User: The target is a PD-(D/E)XK nuclease family protein from Burkholderiales.

Target sequence: MHAVDKTAVIAQLQAFFEWLQQRWPGSTIRVEVPVEANRPDGARLRGRIDMLLDTPDGWVLLDYKSHPGGSRHDDALAREHGPQLSAYARAIEQCTGRAVKERWLYLPVSGRALQLQSAA

Starting minibinder: MSEELKRFFERAKRMSMSEMLREARRLAEKYDGEELAEFYFELTKFAARQLAYKAGNPGELRQ

Structure prediction before any mutation:
């Protein structure tokens, strides 16, 4: 069990919210956004997006993960979670007609944000 | 998560963001390991909800 830096996590959470305003100024925050869409295989996608930012240039999708690890895990995290976020992004684009321009994982325990690449 | 941490989130509904974070830091000193990690994860969700509520309805766009 890794020790968690108790003083850094609170500062990191404050920095996270400041970063949102700096990175996407003027955005509106939505949380726990339900999403439904048909998958290409005919199954129904149903889920909940942790955070969705409404920006002038499109949506930004963020998902929280409790993973405590540092940057050495980034490739594994992207590989593990990327497909789900891509599916959510496609569902949001289908439902709203607006592009999802960015997809992110936020890791509160380590205070890191990881941008996901396109699903290819 | 302990009952103490669950009661914290009930009190936090009536706190400012800065008071909530100060109290959360104080409480975090009593815990370690996975329970502390769970607390921080839930704190992130709670803080995000509070910010979304101040900016509008989190389930609908209003403003």
């Amino acid at each position: 069990m890794h020790a968690v830096d108790k003083t850094a996590v609170i500062a990191q959470l404050q920095a996270f919210f400041e970063w949102l305003q700096q990175r996407w100024p003027g955005s509106t925050i939505r949380v726990e956004v339900p999403v439904e869409a048909n998958r290409p295989d005919g199954a129904r996608l149903r889920g909940r997006i942790d955070m969705l930012l409404d920006t002038p240039d499109g949506w930004v999708l963020l998902d929280y993960k409790s993973h405590p690890g540092g940057s050495r895990h980034d490739d594994a995290l992207a590989r593990e979670h990327g497909p789900q976020l891509s599916a959510y992004a496609r569902a949001i684009e289908q439902c709203t007609g607006r592009a999802v321009k960015e997809r992110w994982l936020y890791l509160p325990v380590s205070g890191r944000a990881l941008q996901l690449q396109s699903a290819a | 998560m302990s009952e103490e941490l669950k009661r914290f989130f009930e009190r936090a509904k009536r706190m400012s963001m800065s008071e909530m974070l100060r109290e959360a830091r104080r409480l975090a000193e009593k815990y370690d390991g996975e329970e502390l990690a769970e607390f921080y994860f839930e704190l992130t969700k709670f803080a995000a909800r509070q910010l979304a509520y101040k900016a509008g309805n989190p389930g609908e766009l209003r403003q």

Model: Every structure and effect described here comes from computational prediction, not measurement.

User: The first mutation is p.Leu21Tyr, in the binder's second helix, where leucine rests against target Ile10 and Gln14. How is the predicted favourability of binding affected?

Model: It goes up, and this design becomes the incumbent. Tyr21 keeps those contacts and also reaches target Leu13. The larger ring probably covers more of this helix's hydrophobic face.

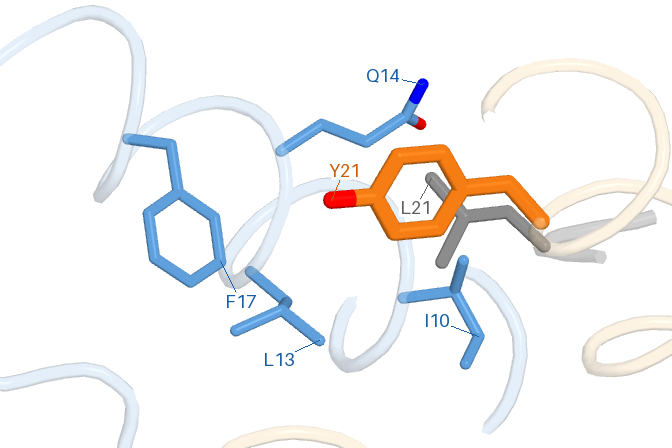
p.Leu21Tyr beside target Ile10, Leu13, Gln14 and Phe17, with the old side chain gray, the new one orange and target residues blue. The close-ups each come from a single predicted structure, whose polar contacts are dashed; the text goes by what most predictions agree on, which may be fewer bonds.

User: Binder Leu43, in the third helix, touches target Leu13. Should p.Leu43Lys be considered a downgrade from the incumbent?

Model: Yes, a large predicted downgrade. No reliable binding arrangement emerges. A likely reason is that lysine would have to shed water from its charged tip to occupy this nonpolar spot.

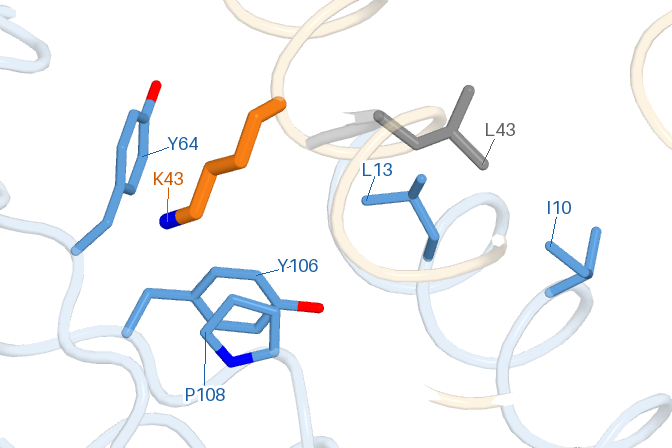
p.Leu43Lys laid onto the earlier design's pose, near target Ile10, Leu13, Tyr64, Tyr106 and Pro108.

User: Further along that helix, Ala48 sits against target Phe17. Is p.Ala48Ile expected to bind worse?

Model: Yes, worse. Ile48 reaches target Phe16, Met51 and Tyr64 as well as Phe17, but the binder shifts, and its Tyr21, Tyr40 and Leu43 lose contact with target Gln14, Ile10 and Leu13, respectively. The branched side chain seems too bulky to let the rest of the helix settle.

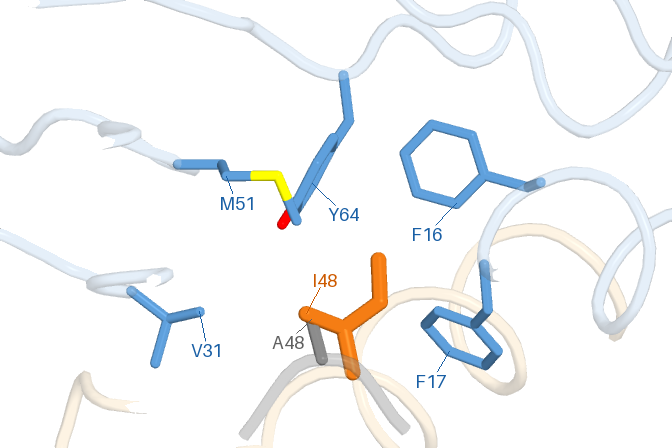
p.Ala48Ile with target Phe16, Phe17, Val31, Met51 and Tyr64.

User: Binder Asp32, in a loop, forms a salt bridge with target Lys6, while Ala52, in the third helix, touches target Ile29 and Val31. In which direction does p.Asp32Tyr with p.Ala52His push predicted binding?

Model: Downward. Tyr32 lies against Lys6 but cannot pair with its charge. His52 still touches Val31 and trades packing on Ile29 for a hydrogen bond to its backbone. The lost salt bridge or the extra bulk beside the target's strand could each be responsible.

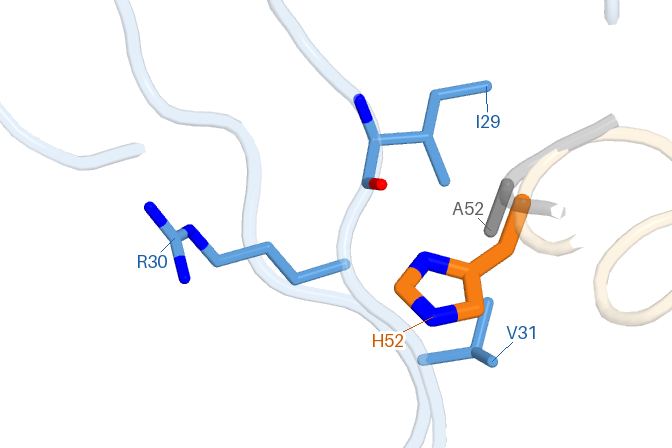
p.Ala52His with target Ile29, Arg30 and Val31.

User: Leu51, in the binder's third helix, leans on target Phe17. What does p.Leu51Lys do to the computed favourability of binding?

Model: It is essentially unaffected, so the incumbent stays. Lys51 also touches Phe17. In this design, its hydrocarbon stem may stand in for leucine while the charge stays in water.

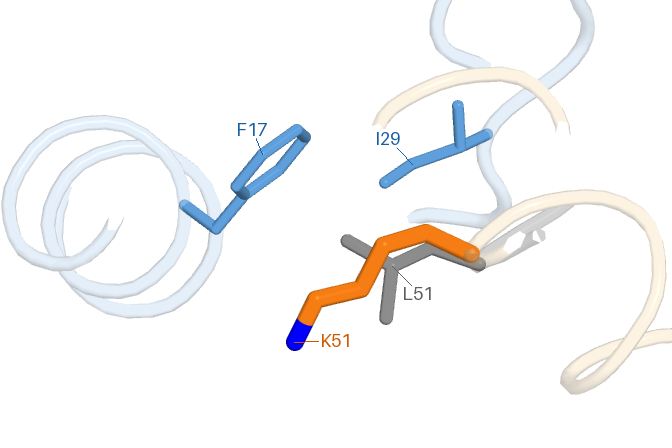
p.Leu51Lys with target Phe17 and Ile29.

User: Returning to Asp32 and its salt bridge with target Lys6, would p.Asp32Glu count as a downgrade?

Model: No, it is predicted to be a lateral move, and it is not kept. Glu32 preserves the salt bridge, suggesting that either acid can reach the flexible lysine. Binder Phe41 loses contact with target Pro108 at no evident net cost.

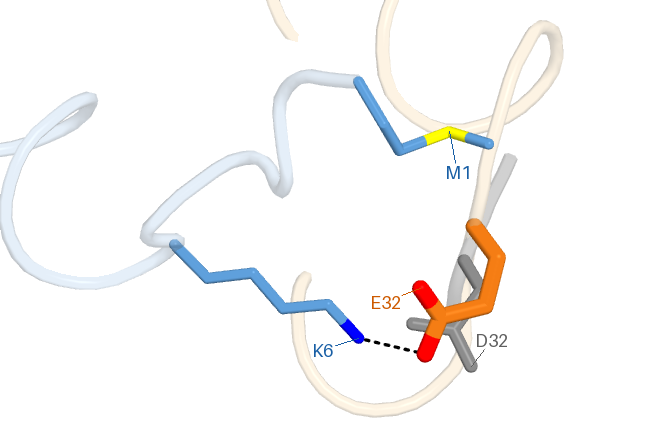
p.Asp32Glu with target Met1 and Lys6.

User: Next come p.Tyr21Ser and p.Gly33Phe together. Tyr21 covers target Ile10, Leu13 and Gln14, while Gly33, in the loop, has no consistent partner. Is this design predicted to bind worse?

Model: Yes, far worse, with no dependable pose to inspect. Serine is probably too small to cover the patch, and replacing glycine may strain the loop. Their separate effects are unknown.

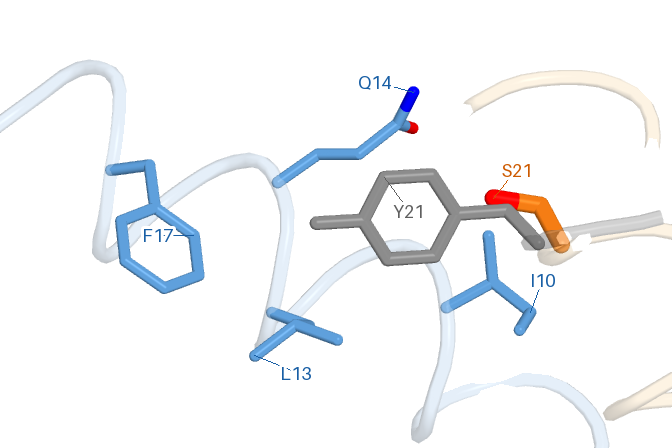
p.Tyr21Ser with target Ile10, Leu13, Gln14 and Phe17.

User: What about p.Tyr21Asp with p.Ala52His? These replace the ring on target Ile10, Leu13 and Gln14 and the methyl group on Ile29 and Val31. Which way does modelled binding move?

Model: Sharply downward. Asp21 keeps only Ile10, and His52 moves onto target Arg30. The binder shifts: its Glu60 and Leu61 meet target Pro34, Leu61 also touches Val33, and Tyr40 leaves Ile10. A short acid plausibly suits the hydrophobic patch poorly, though the histidine may contribute.

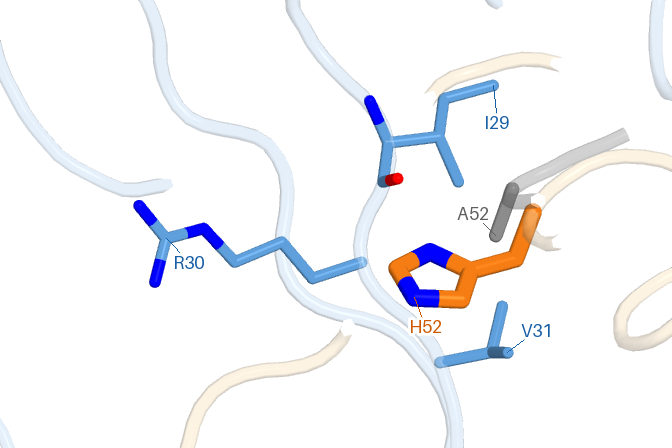
p.Ala52His with target Ile29, Arg30 and Val31.

User: Now p.Tyr21Asn is paired with p.Tyr40Leu. Tyr21 spans target Ile10, Leu13 and Gln14, and Tyr40, in the third helix, touches Val9 and Ile10. How does the predicted favourability of binding respond?

Model: It goes down. Asn21 retains only Ile10, and Leu40 only Val9. Both cover less of the target's helix, so this pair alone cannot show which is costly.

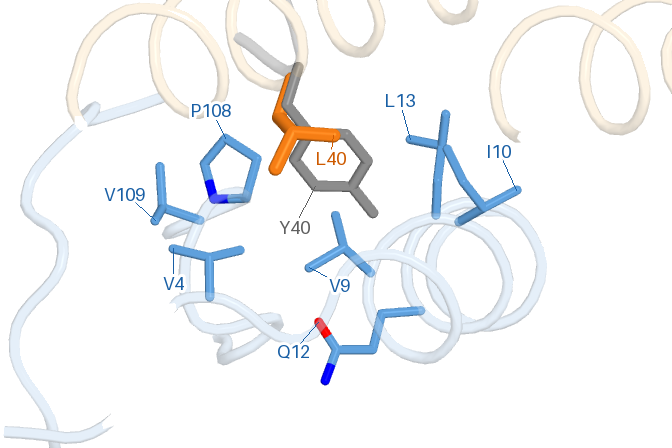
p.Tyr40Leu with target Val9, Ile10, Leu13, Pro108 and Val109.

User: Arg25, in the binder's second helix, touches target Ile10, and Ala47, in the third, touches Phe17. Is p.Arg25Tyr with p.Ala47Trp a downgrade?

Model: Yes, the prediction is a downgrade. Tyr25 meets target Thr7 and Ile10, and Trp47 spreads over Leu13, Gln14 and Phe17, but binder Tyr21 loses Leu13. Tryptophan may be competing for space that Tyr21 already fills, although losing the arginine could also matter.

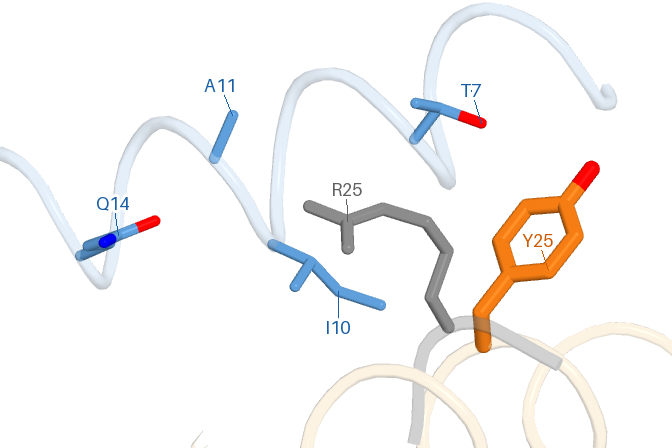
p.Arg25Tyr with target Thr7, Ile10, Ala11 and Gln14.

User: Binder Ala47 and Ala48 both lie against target Phe17. Should we expect p.Ala47Gly with p.Ala48Pro to bind worse?

Model: Yes, much worse in the prediction, which finds no convincing docked position. Glycine makes a helix more flexible, and proline breaks its backbone hydrogen bonding, so the pair likely disrupts the helix that carries most of the interface.

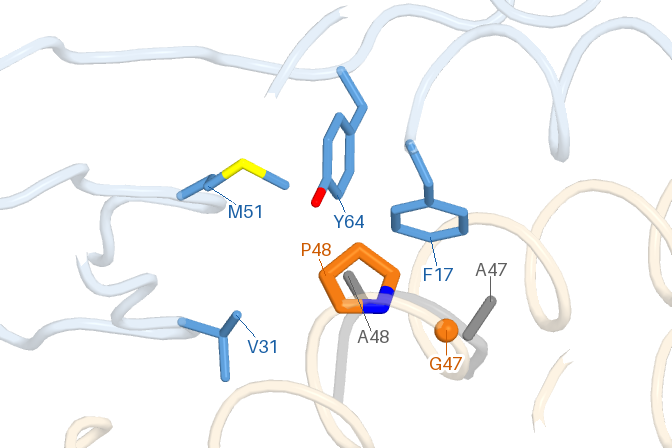
p.Ala47Gly and p.Ala48Pro with target Phe17, Val31, Met51 and Tyr64.

User: Take p.Tyr40Leu alone, replacing the ring that touches target Val9 and Ile10. In which direction does it push computed binding?

Model: Upward, making this the incumbent, with Tyr21 and Leu40. Leucine touches target Val9 and Val109, while binder Phe41 and Thr44 lose Pro108. The contacts do not clearly explain the gain, but a compact nonpolar side chain may fit better between the valines. The result also points to Asn21 as the liability in the earlier pairing.

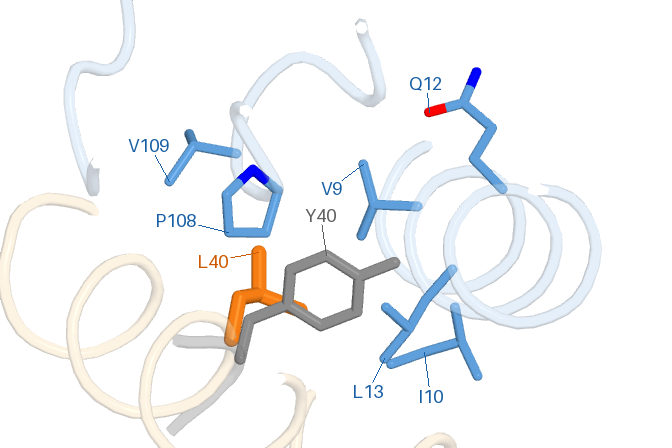
p.Tyr40Leu with target Val9, Ile10, Leu13, Pro108 and Val109.

User: Phe41, in the third helix, rests on target Tyr64, Lys65 and Ser66, and Gly59, in the fourth, only grazes Arg30. How do p.Phe41Trp and p.Gly59Asn together affect the predicted favourability of binding?

Model: It goes up, and both mutations join the incumbent. Trp41 has the same partners, and Asn59 makes no lasting contact. Binder Leu40 and Leu43 gain target Ile10 as Tyr21 loses it, Leu40 leaves Val109, and Thr44 trades Tyr106 for Pro108. The broader ring may reseat the helix, or asparagine may steady the binder's tail; neither can be credited alone.

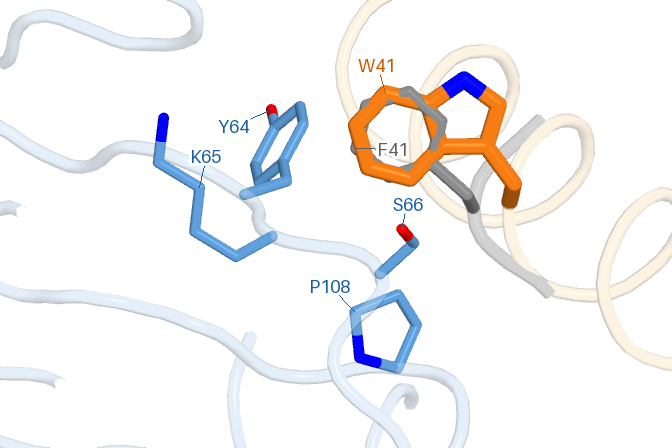
p.Phe41Trp with target Tyr64, Lys65, Ser66 and Pro108.

User: Binder Arg25 now touches target Thr7 and Ile10 and hydrogen-bonds to Gln14, while Leu51 touches target Phe17, Gln21 and Ile29. Should p.Arg25Gln with p.Leu51Lys be considered a downgrade?

Model: Yes, a large one by prediction. The pose shifts, with Gln25 touching Thr7 and Val9 and hydrogen-bonding to the backbone of Lys6 and Val9. Lys51 keeps only Phe17. Contacts also rearrange elsewhere, with binder Tyr21 losing Gln14 and Trp41 losing Lys65. Glutamine may be too short to replace arginine, and lysine may cost more now that Leu51 has a wider role.

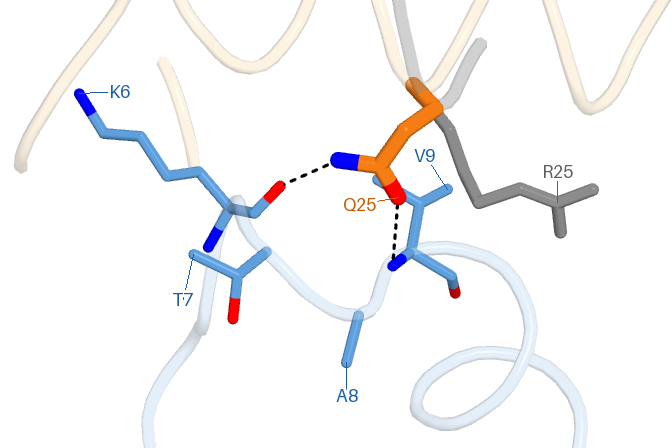
p.Arg25Gln with target Lys6, Thr7, Ala8 and Val9, the old binder laid onto the new pose.

User: Binder Leu40 currently sits against target Val9 and Ile10. Is p.Leu40Lys predicted to bind worse?

Model: Yes, far worse. Lys40 touches Val9 and Val109 and hydrogen-bonds to target Gln12 and the backbone of Pro108. Binder Leu43 loses Ile10 and Leu51 loses target Gln21, though other contacts form. The hydrogen bonds probably fail to repay the cost of placing a charge among nonpolar residues.

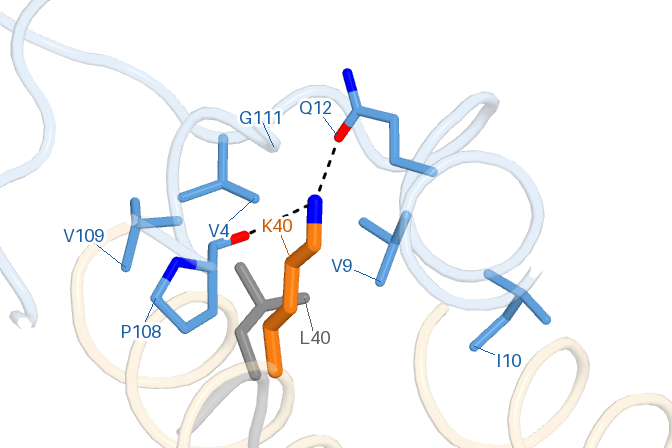
p.Leu40Lys with target Val9, Ile10, Gln12, Pro108 and Val109.

User: Consider p.Arg25Gln by itself, replacing the arginine that touches target Thr7 and Ile10 and bonds to Gln14. Where does it send predicted binding?

Model: Downward. Gln25 keeps Ile10 but hydrogen-bonds to the Lys6 backbone instead of Gln14. The binder shifts, and its Leu40 and Leu43 leave Ile10. Arginine's reach seems to help hold the pose. The drop is smaller than with p.Leu51Lys included, suggesting that Lys51 adds a penalty in this setting.

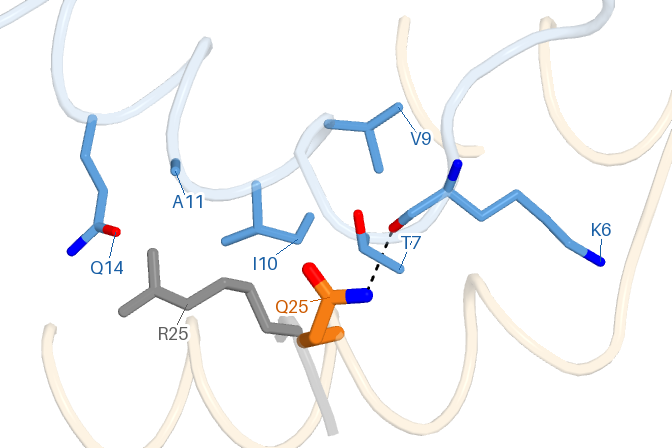
p.Arg25Gln with target Lys6, Thr7, Ile10 and Gln14.

User: Now combine p.Leu40Lys and p.Trp41Phe. Leu40 touches target Val9 and Ile10, and Trp41 lies on Tyr64, Lys65 and Ser66. How is the computed favourability of binding affected?

Model: It goes down, so the incumbent stands. Lys40 touches Val9, Pro108 and Val109 and hydrogen-bonds to Gln12 and the Val109 backbone. Phe41 keeps tryptophan's partners and adds Pro108, while binder Leu43 and Leu51 lose contacts. The charge is again the likely problem. The loss is milder than with Lys40 alone, so the best ring at position 41 may depend on its neighbour.

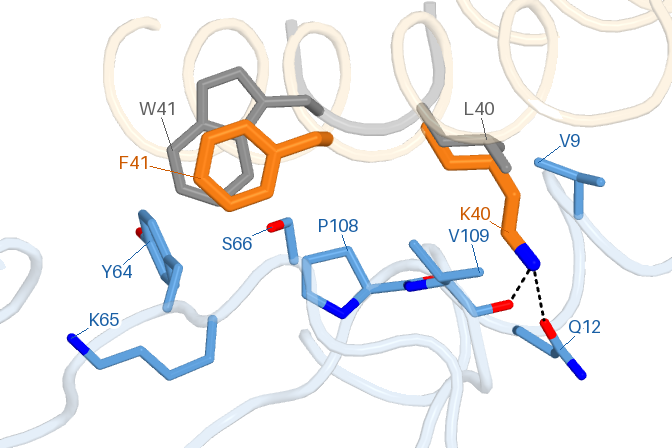
p.Leu40Lys and p.Trp41Phe with target Val9, Gln12, Tyr64, Lys65, Ser66, Pro108 and Val109.

User: Which design is best overall?

Model: The one carrying p.Leu21Tyr, p.Tyr40Leu, p.Phe41Trp and p.Gly59Asn. It has a confidently modelled interface and is predicted to bind far better than the start.

Final sequence: MSEELKRFFERAKRMSMSEMYREARRLAEKYDGEELAEFLWELTKFAARQLAYKAGNPNELRQ

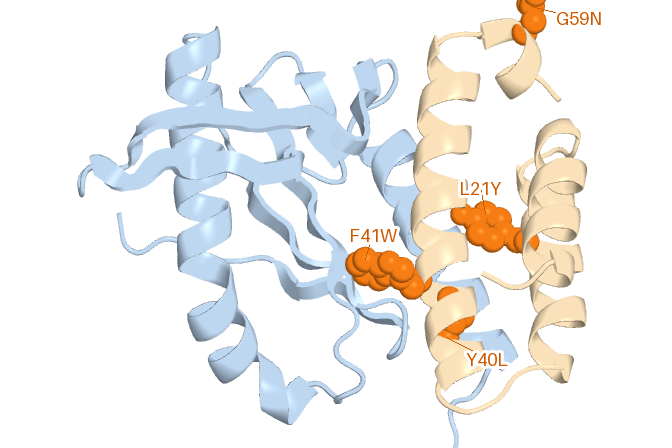
The whole final complex, with the target pale blue, the binder pale orange and side chains that differ from the start as orange spheres.

User: What does this target want from a binder?

Model: The predictions favour hydrophobic cover along the target helix bearing Val9, Ile10, Leu13 and Phe17. That means tyrosine at binder position 21 and leucines at 40 and 43. Leucine at 51 extends the cover to target Ile29, and an aromatic ring at 41 lies over Tyr64, Lys65 and Ser66. Alanines at 47, 48 and 52 appear to let the third helix sit close, though only 48 is changed in isolation.

Among polar contacts, the predictions favour arginine at 25, reaching target Gln14, and accept either acid at 32 opposite Lys6. The best design also keeps backbone hydrogen bonds from binder Ala28, Glu29 and Tyr31 to Lys6, and a salt bridge from binder Arg49 to target Glu32, none of them tested directly.

The predictions disfavour lysine at 40 or 43 and bulk at 48, as well as designs with small polar residues at 21 or helix breakers at 47 and 48. Extra contacts are a poor guide when they come at the expense of the existing hydrophobic fit.